The surface covered by this nanobody belongs to a DUF4391 domain-containing protein from Actinomycetota. It is assembled from loops and parts of helices and strands, and it mixes hydrophobic side chains with charged ones and exposed backbone groups.

Target sequence: MTDLLYRWPTAAEFARRIPKDKFYGRGRDRAAVKEKFVAEVDRITWAYKLAEVTVNLPDSDAVPEVQVFEVVAKEDDISDQVLRAMDTAVLSPIIFEVMRDHGDRREVRMVAAHKKLGSGAPTLSGYFSTGWMPSEAERSPLPAAVSLEALYEALLEPLTRVTVRAEDSVAEVSDRLNQVGKLEREVAALERKIRTEKQFNRKVELRRNLKIKQQELESQR

Starting nanobody (VHH) sequence: EVQLLESGGGEVQPGGSLRLSCAASGFTFSSSYMSWYRQAPGKQREWVSTILTKGKTLYAESVKGRFTISRDNAKNTLYLQMSSLRAEDTAVYYCAKLLGALGPLPDSDFVYWGQGTLVTVKP

Structure prediction before any mutation:
Amino acid sequence: MTDLLYRWPTAAEFARRIPKDKFYGRGRDRAAVKEKFVAEVDRITWAYKLAEVTVNLPDSDAVPEVQVFEVVAKEDDISDQVLRAMDTAVLSPIIFEVMRDHGDRREVRMVAAHKKLGSGAPTLSGYFSTGWMPSEAERSPLPAAVSLEALYEALLEPLTRVTVRAEDSVAEVSDRLNQVGKLEREVAALERKIRTEKQFNRKVELRRNLKIKQQELESQR
Amino acid sequence: EVQLLESGGGEVQPGGSLRLSCAASGFTFSSSYMSWYRQAPGKQREWVSTILTKGKTLYAESVKGRFTISRDNAKNTLYLQMSSLRAEDTAVYYCAKLLGALGPLPDSDFVYWGQGTLVTVKP
Repeated sequence: MTDLLYRWPTAAEFARRIPKDKFYGRGRDRAAVKEKFVAEVDRITWAYKLAEVTVNLPDSDAVPEVQVFEVVAKEDDISDQVLRAMDTAVLSPIIFEVMRDHGDRREVRMVAAHKKLGSGAPTLSGYFSTGWMPSEAERSPLPAAVSLEALYEALLEPLTRVTVRAEDSVAEVSDRLNQVGKLEREVAALERKIRTEKQFNRKVELRRNLKIKQQELESQR
Repeated sequence: EVQLLESGGGEVQPGGSLRLSCAASGFTFSSSYMSWYRQAPGKQREWVSTILTKGKTLYAESVKGRFTISRDNAKNTLYLQMSSLRAEDTAVYYCAKLLGALGPLPDSDFVYWGQGTLVTVKP
């Protein structure tokens, strides 16, 4: 896990409360989503809006803005289902700061899914998160970037642990994240097979395959 | 102050076409995300289409391929070209200015609304 928080620019401050019911959706899952929001979420604030006019970086159709949402938990945490409901309802990428009270201290974690815009609903990766930090933890400046798209990818790079190359588009990063996920599942499957395989020659072959996949996985990171 | 005025609604036969317009003032139109929403009688307001500042367009699945959103930044005007209209397209259509790229949220706190224009598709 990477312990990291960003110092969001004051020029990007937006600080608008969002009612929870904006995220419940309209489908068959509405009641289940509502139940989780009611159980888990105290408050949602659209804290920052990173846009061309607020951070002086060119936007693009791929990344028209980057939003920072503060989500205060009622109890210990916010589930990925709740985060996904918010991400699905919002066109632009979101970076969440999830906050909880632990005794007399407030803790925060930063969490995001990599979001790719399409002609309809966005495509989301799984969620990547820091650990919990004190709310007063020192914050890092934003990475240097020449555009909002480059800034978005740079903001997520420490969370995803996938190296972002200078020429990478949102679509290319999305494809690499999908490939890393596939390789991780294949490695785990080979590791399970090796643990249960009794024949020496078969075990040697499985270990060779595992090494190849591990090398391929490392090359994506 | 944000002002949005829709026009171009009316009655049309199934399979027909209409073009809606929205005249905008009181903000920098060319740097704003613009949307169309609609509300059928007895239903909640629903998202139809969005156009981003660089020209990317997004559509609800129910209208994809039949409706085209466009903008004319020189005239501060948003358009919705509707074709192959169906009875279920009958609704009041609203022009909307988004406060940010919040996508398909029916949310008056983050959207400035016009007064709406009625589209009726008769059987």

Residues are numbered sequentially along each chain, not by an antibody scheme. All structures and binding effects here are computed, and none is measured. Each design is compared with the parent sequence, the best one so far.

## Design 1: G100N

G100N, in CDR3, is predicted to weaken binding. The glycine only grazes target W46, K49 and E65, and asparagine adds no firm contact. Although binder D109 gains a salt bridge, binder Y33 and A101 lose hydrogen bonds to target P64 and E65, suggesting that the side chain unsettles its neighbours.

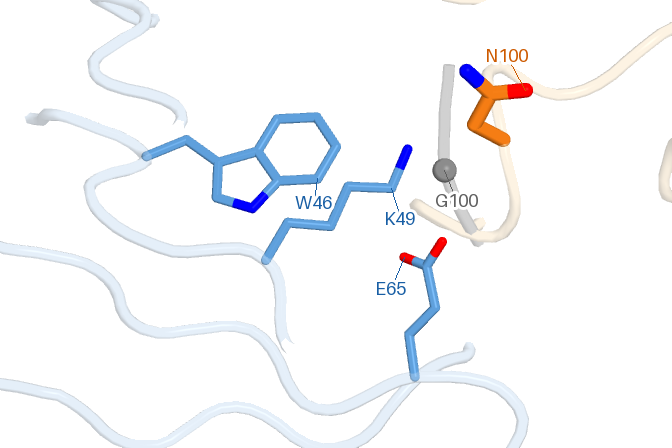
G100N beside target W46, K49 and E65, with the old residue gray, the new one orange and the target blue. In every panel, a dashed line is a polar contact in that particular model; a bond that most other predictions lack is treated as absent in the text.

## Design 2: G55Y

With G55Y in CDR2, computed binding goes down. The glycine lies at the edge of the interface near target D61. The variant cannot be placed reliably, so contacts cannot explain the loss.

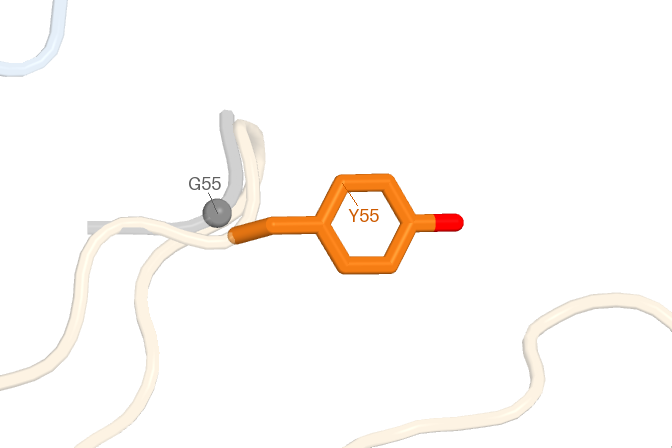
G55Y, with the variant laid onto the parent's pose.

## Design 3: T53H and K56R

Together, the CDR2 changes T53H and K56R leave computed binding about level. Histidine gains a hydrogen bond to target D59, and arginine extends the lysine's contact with target D61 to L117 and G118. Binder K54 loses packing, which may offset these gains. Neither change is kept.

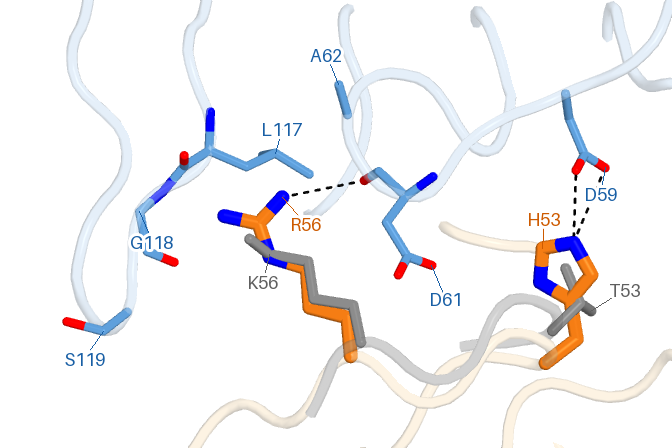
T53H and K56R with target D59, D61, L117 and G118.

## Design 4: K54G

K54G, in CDR2, scores below the parent sequence. Lysine packs against target D59 and S60 and forms a salt bridge with D59. Glycine holds no lasting contact and the pose shifts, suggesting that the charge pair helps position the loop.

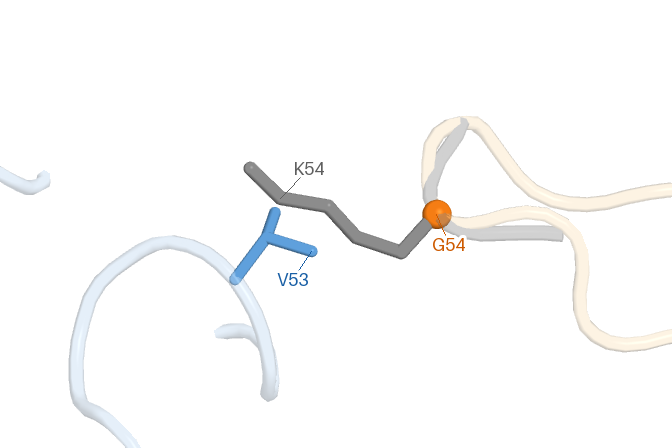
K54G near target V53, with the parent laid onto the new pose.

## Design 5: L105I

The CDR3 change L105I scores about level with the parent sequence and is not kept. Isoleucine retains leucine's contact with target K22 and adds F23, while contacts elsewhere are both gained and lost. These similar hydrophobic side chains appear interchangeable here.

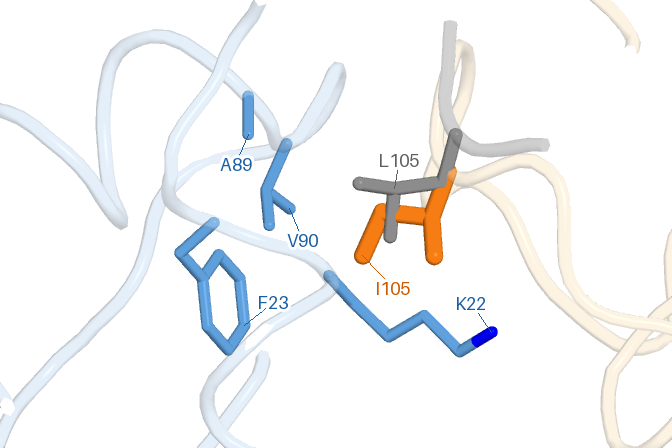
L105I with target K22, F23, A89 and V90.

## Design 6: G55K

G55K is predicted to weaken binding. Despite the nearby acidic target D61, the new CDR2 lysine finds no stable partner, and binder K54 loses packing against target D59 and S60. Since tyrosine also fares poorly, the loop may depend on glycine's backbone freedom.

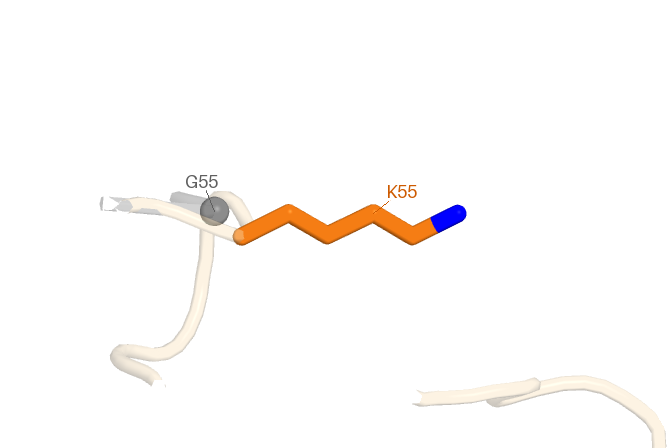
G55K, with the parent laid onto the new pose.

## Design 7: L52N and L102F

Combining L52N in CDR2 with L102F in CDR3 sends computed binding sharply down. In the parent sequence, L52 rests on target P64, and L102 on target W46 and V90. The variant has no dependable pose. Lost hydrophobic contact or crowding by the ring could be responsible, but the effects cannot be separated.

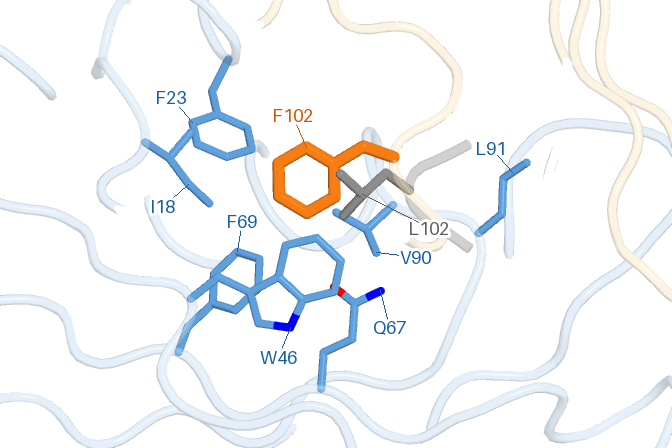
L102F among target I18, F23, W46, Q67 and V90.

## Design 8: Y33W and K54N

The pairing of Y33W in CDR1 and K54N in CDR2 scores far below the parent sequence. It enlarges the ring that lies against target P64 and E65 and removes the charge facing target D59. Either could matter, and the pose is too uncertain to reveal new contacts.

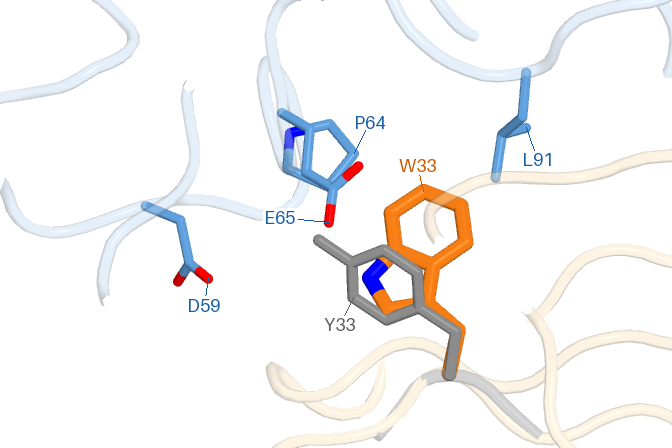
Y33W laid onto the parent's pose, with target D59, P64, E65 and L91.

## Design 9: G103Y

G103Y, in CDR3, makes little difference to computed binding and is not kept. Tyrosine lies against target A89 and L91, which glycine hardly reaches. However, binder A101 loses a backbone-to-backbone hydrogen bond with target S92, possibly cancelling the benefit.

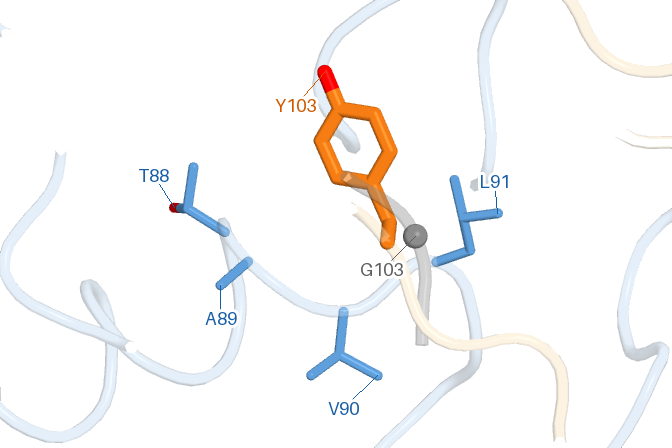
G103Y with target T88, A89, V90 and L91.

## Design 10: K54H and G103P

Computed binding goes down with K54H in CDR2 and G103P in CDR3. Histidine replaces the salt bridge to target D59 with a hydrogen bond. Proline meets target L91, but binder A101 again loses its backbone pairing with target S92. Either change could account for the decline.

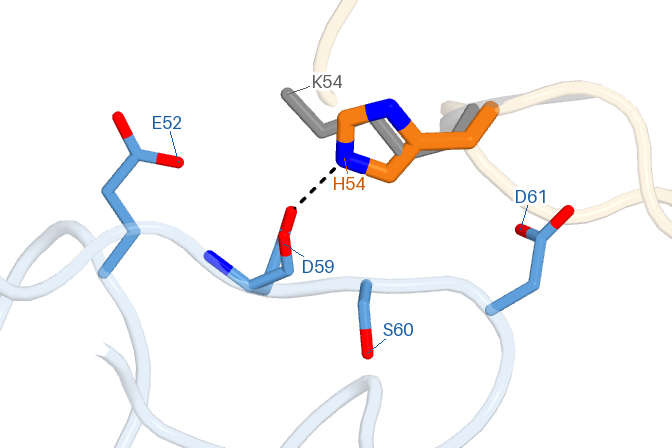
K54H with target E52, D59, S60 and D61.

## Design 11: F110Y

F110Y, in CDR3, is predicted to weaken binding. The ring stays against target R16, I18 and W46, and tyrosine adds hydrogen bonds to the target backbone at R17 and I18. These may not repay the cost of stripping water from the hydroxyl, or the packing lost by binder K54 and D107.

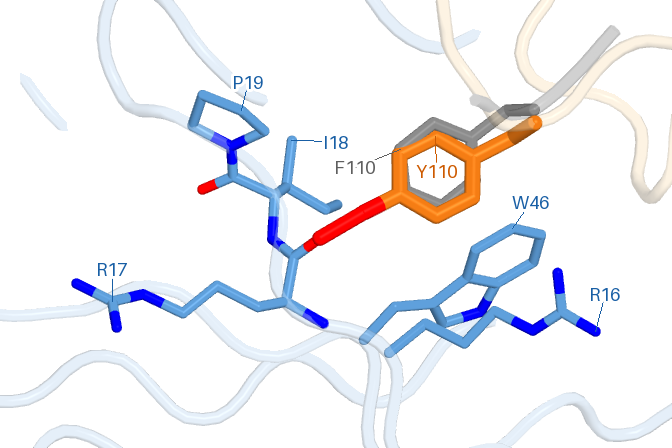
F110Y with target R16, R17, I18 and W46.

## Design 12: P104I

P104I, in CDR3, is predicted to strengthen binding. Proline only brushes target A89, whereas isoleucine packs against both A89 and V90. Binder Y59 also gains a backbone hydrogen bond with target S119. The branched side chain probably covers this hydrophobic patch more fully, and the design becomes the parent sequence.

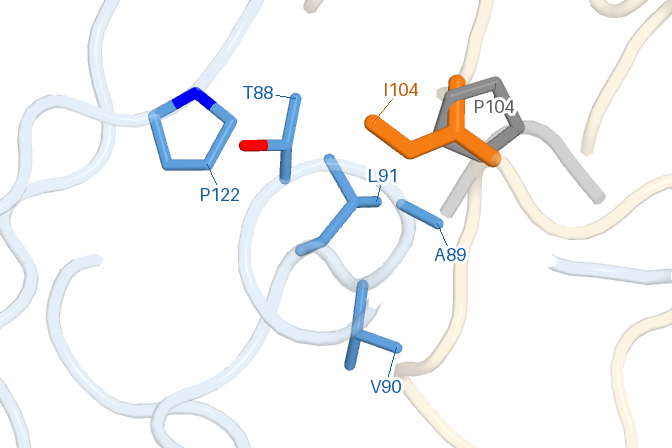
P104I with target T88, A89, V90 and L91.

## Design 13: K54I

With K54I in CDR2, computed binding goes down steeply. Isoleucine touches target S60 and D61 but cannot keep the salt bridge to D59, and binder K56 loses contacts with target D61 and L117. Hydrophobic packing seems a poor substitute for positive charge beside this acidic loop.

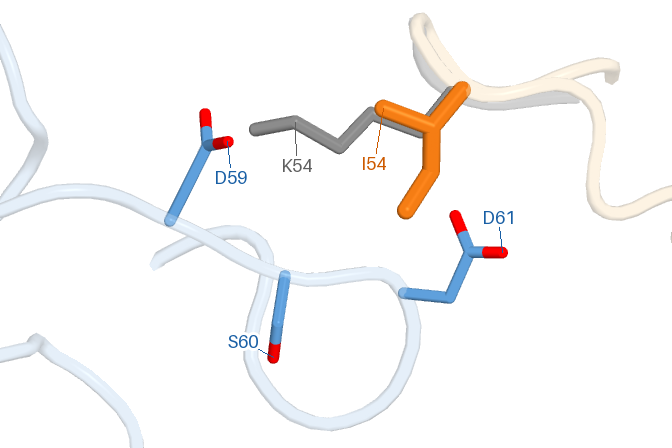
K54I with target D59, S60 and D61.

## Design 14: L58V

L58V, in CDR2, scores above the parent sequence and is carried forward. Valine preserves leucine's contacts with target L91 and S119 and adds G120. The shorter side chain may let this target loop settle closer.

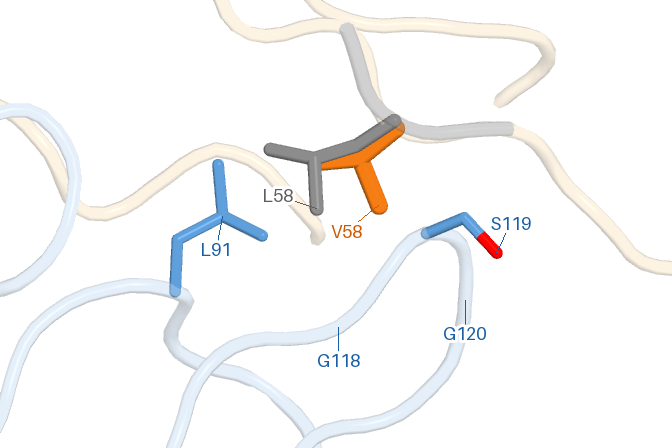
L58V with target L91, G118, S119 and G120.

## Design 15: L105I

Repeated alongside I104 and V58, L105I leaves computed binding essentially unchanged. Leucine now already reaches target K22 and F23. Isoleucine keeps both contacts but lacks leucine's backbone hydrogen bond to target A89, and the parent sequence stands.

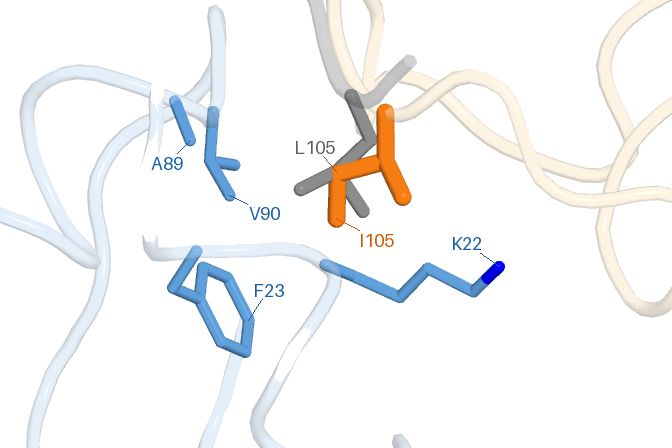
L105I beside target K22, F23, A89 and V90.

## Design 16: Y33F and P106A

With Y33F in CDR1 and P106A in CDR3, computed binding goes up, and both are kept. Phenylalanine gives up tyrosine's hydrogen bonds to target P64 and E65 but still packs there. Alanine, like proline, scarcely meets target K22. New packing of binder W47 against target L91 and binder K56 against target G118 may help, though neither change can be credited alone.

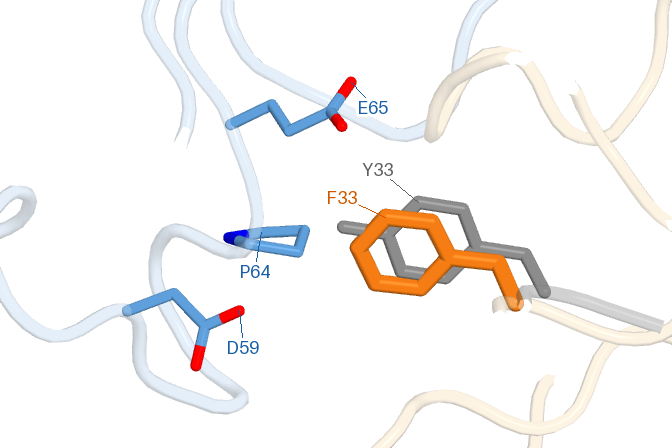
Y33F with target D59, P64 and E65.

## What the target favors

The best design carries Y33F, L58V, P104I and P106A. It scores far above the starting sequence, and its interface is predicted with confidence.

Final sequence: EVQLLESGGGEVQPGGSLRLSCAASGFTFSSSFMSWYRQAPGKQREWVSTILTKGKTVYAESVKGRFTISRDNAKNTLYLQMSSLRAEDTAVYYCAKLLGALGILADSDFVYWGQGTLVTVKP

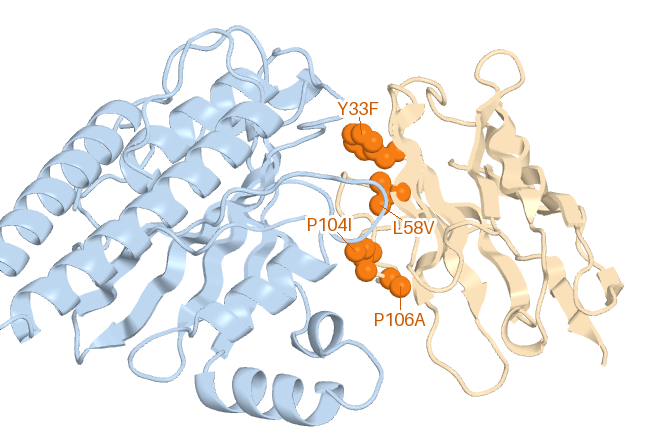
The final complex, with the target pale blue, the binder pale orange and the changed side chains as orange spheres.

The predictions favor a largely hydrophobic CDR3. Binder L102 and F110 lie against target W46, binder I104 covers target A89 and L91 in the final model, and either leucine or isoleucine at 105 meets target K22 and F23. Backbone hydrogen bonds and a salt bridge from binder D107 to target K22 accompany this packing.

In the other loops, they favor lysine at 54 opposite target D59, glycine at 55 and compact valine at 58. Target P64 is covered by leucine at 52 and phenylalanine at 33, the latter supported only in combination with alanine at 106.

The predictions argue against removing the charge at 54, replacing the glycines at 55 and 100, adding a hydroxyl at 110, or combining L52N with L102F. Extra hydrogen bonds alone are an unreliable guide. Computed binding benefits most clearly from modest adjustments to hydrophobic fit that leave the existing salt bridges intact.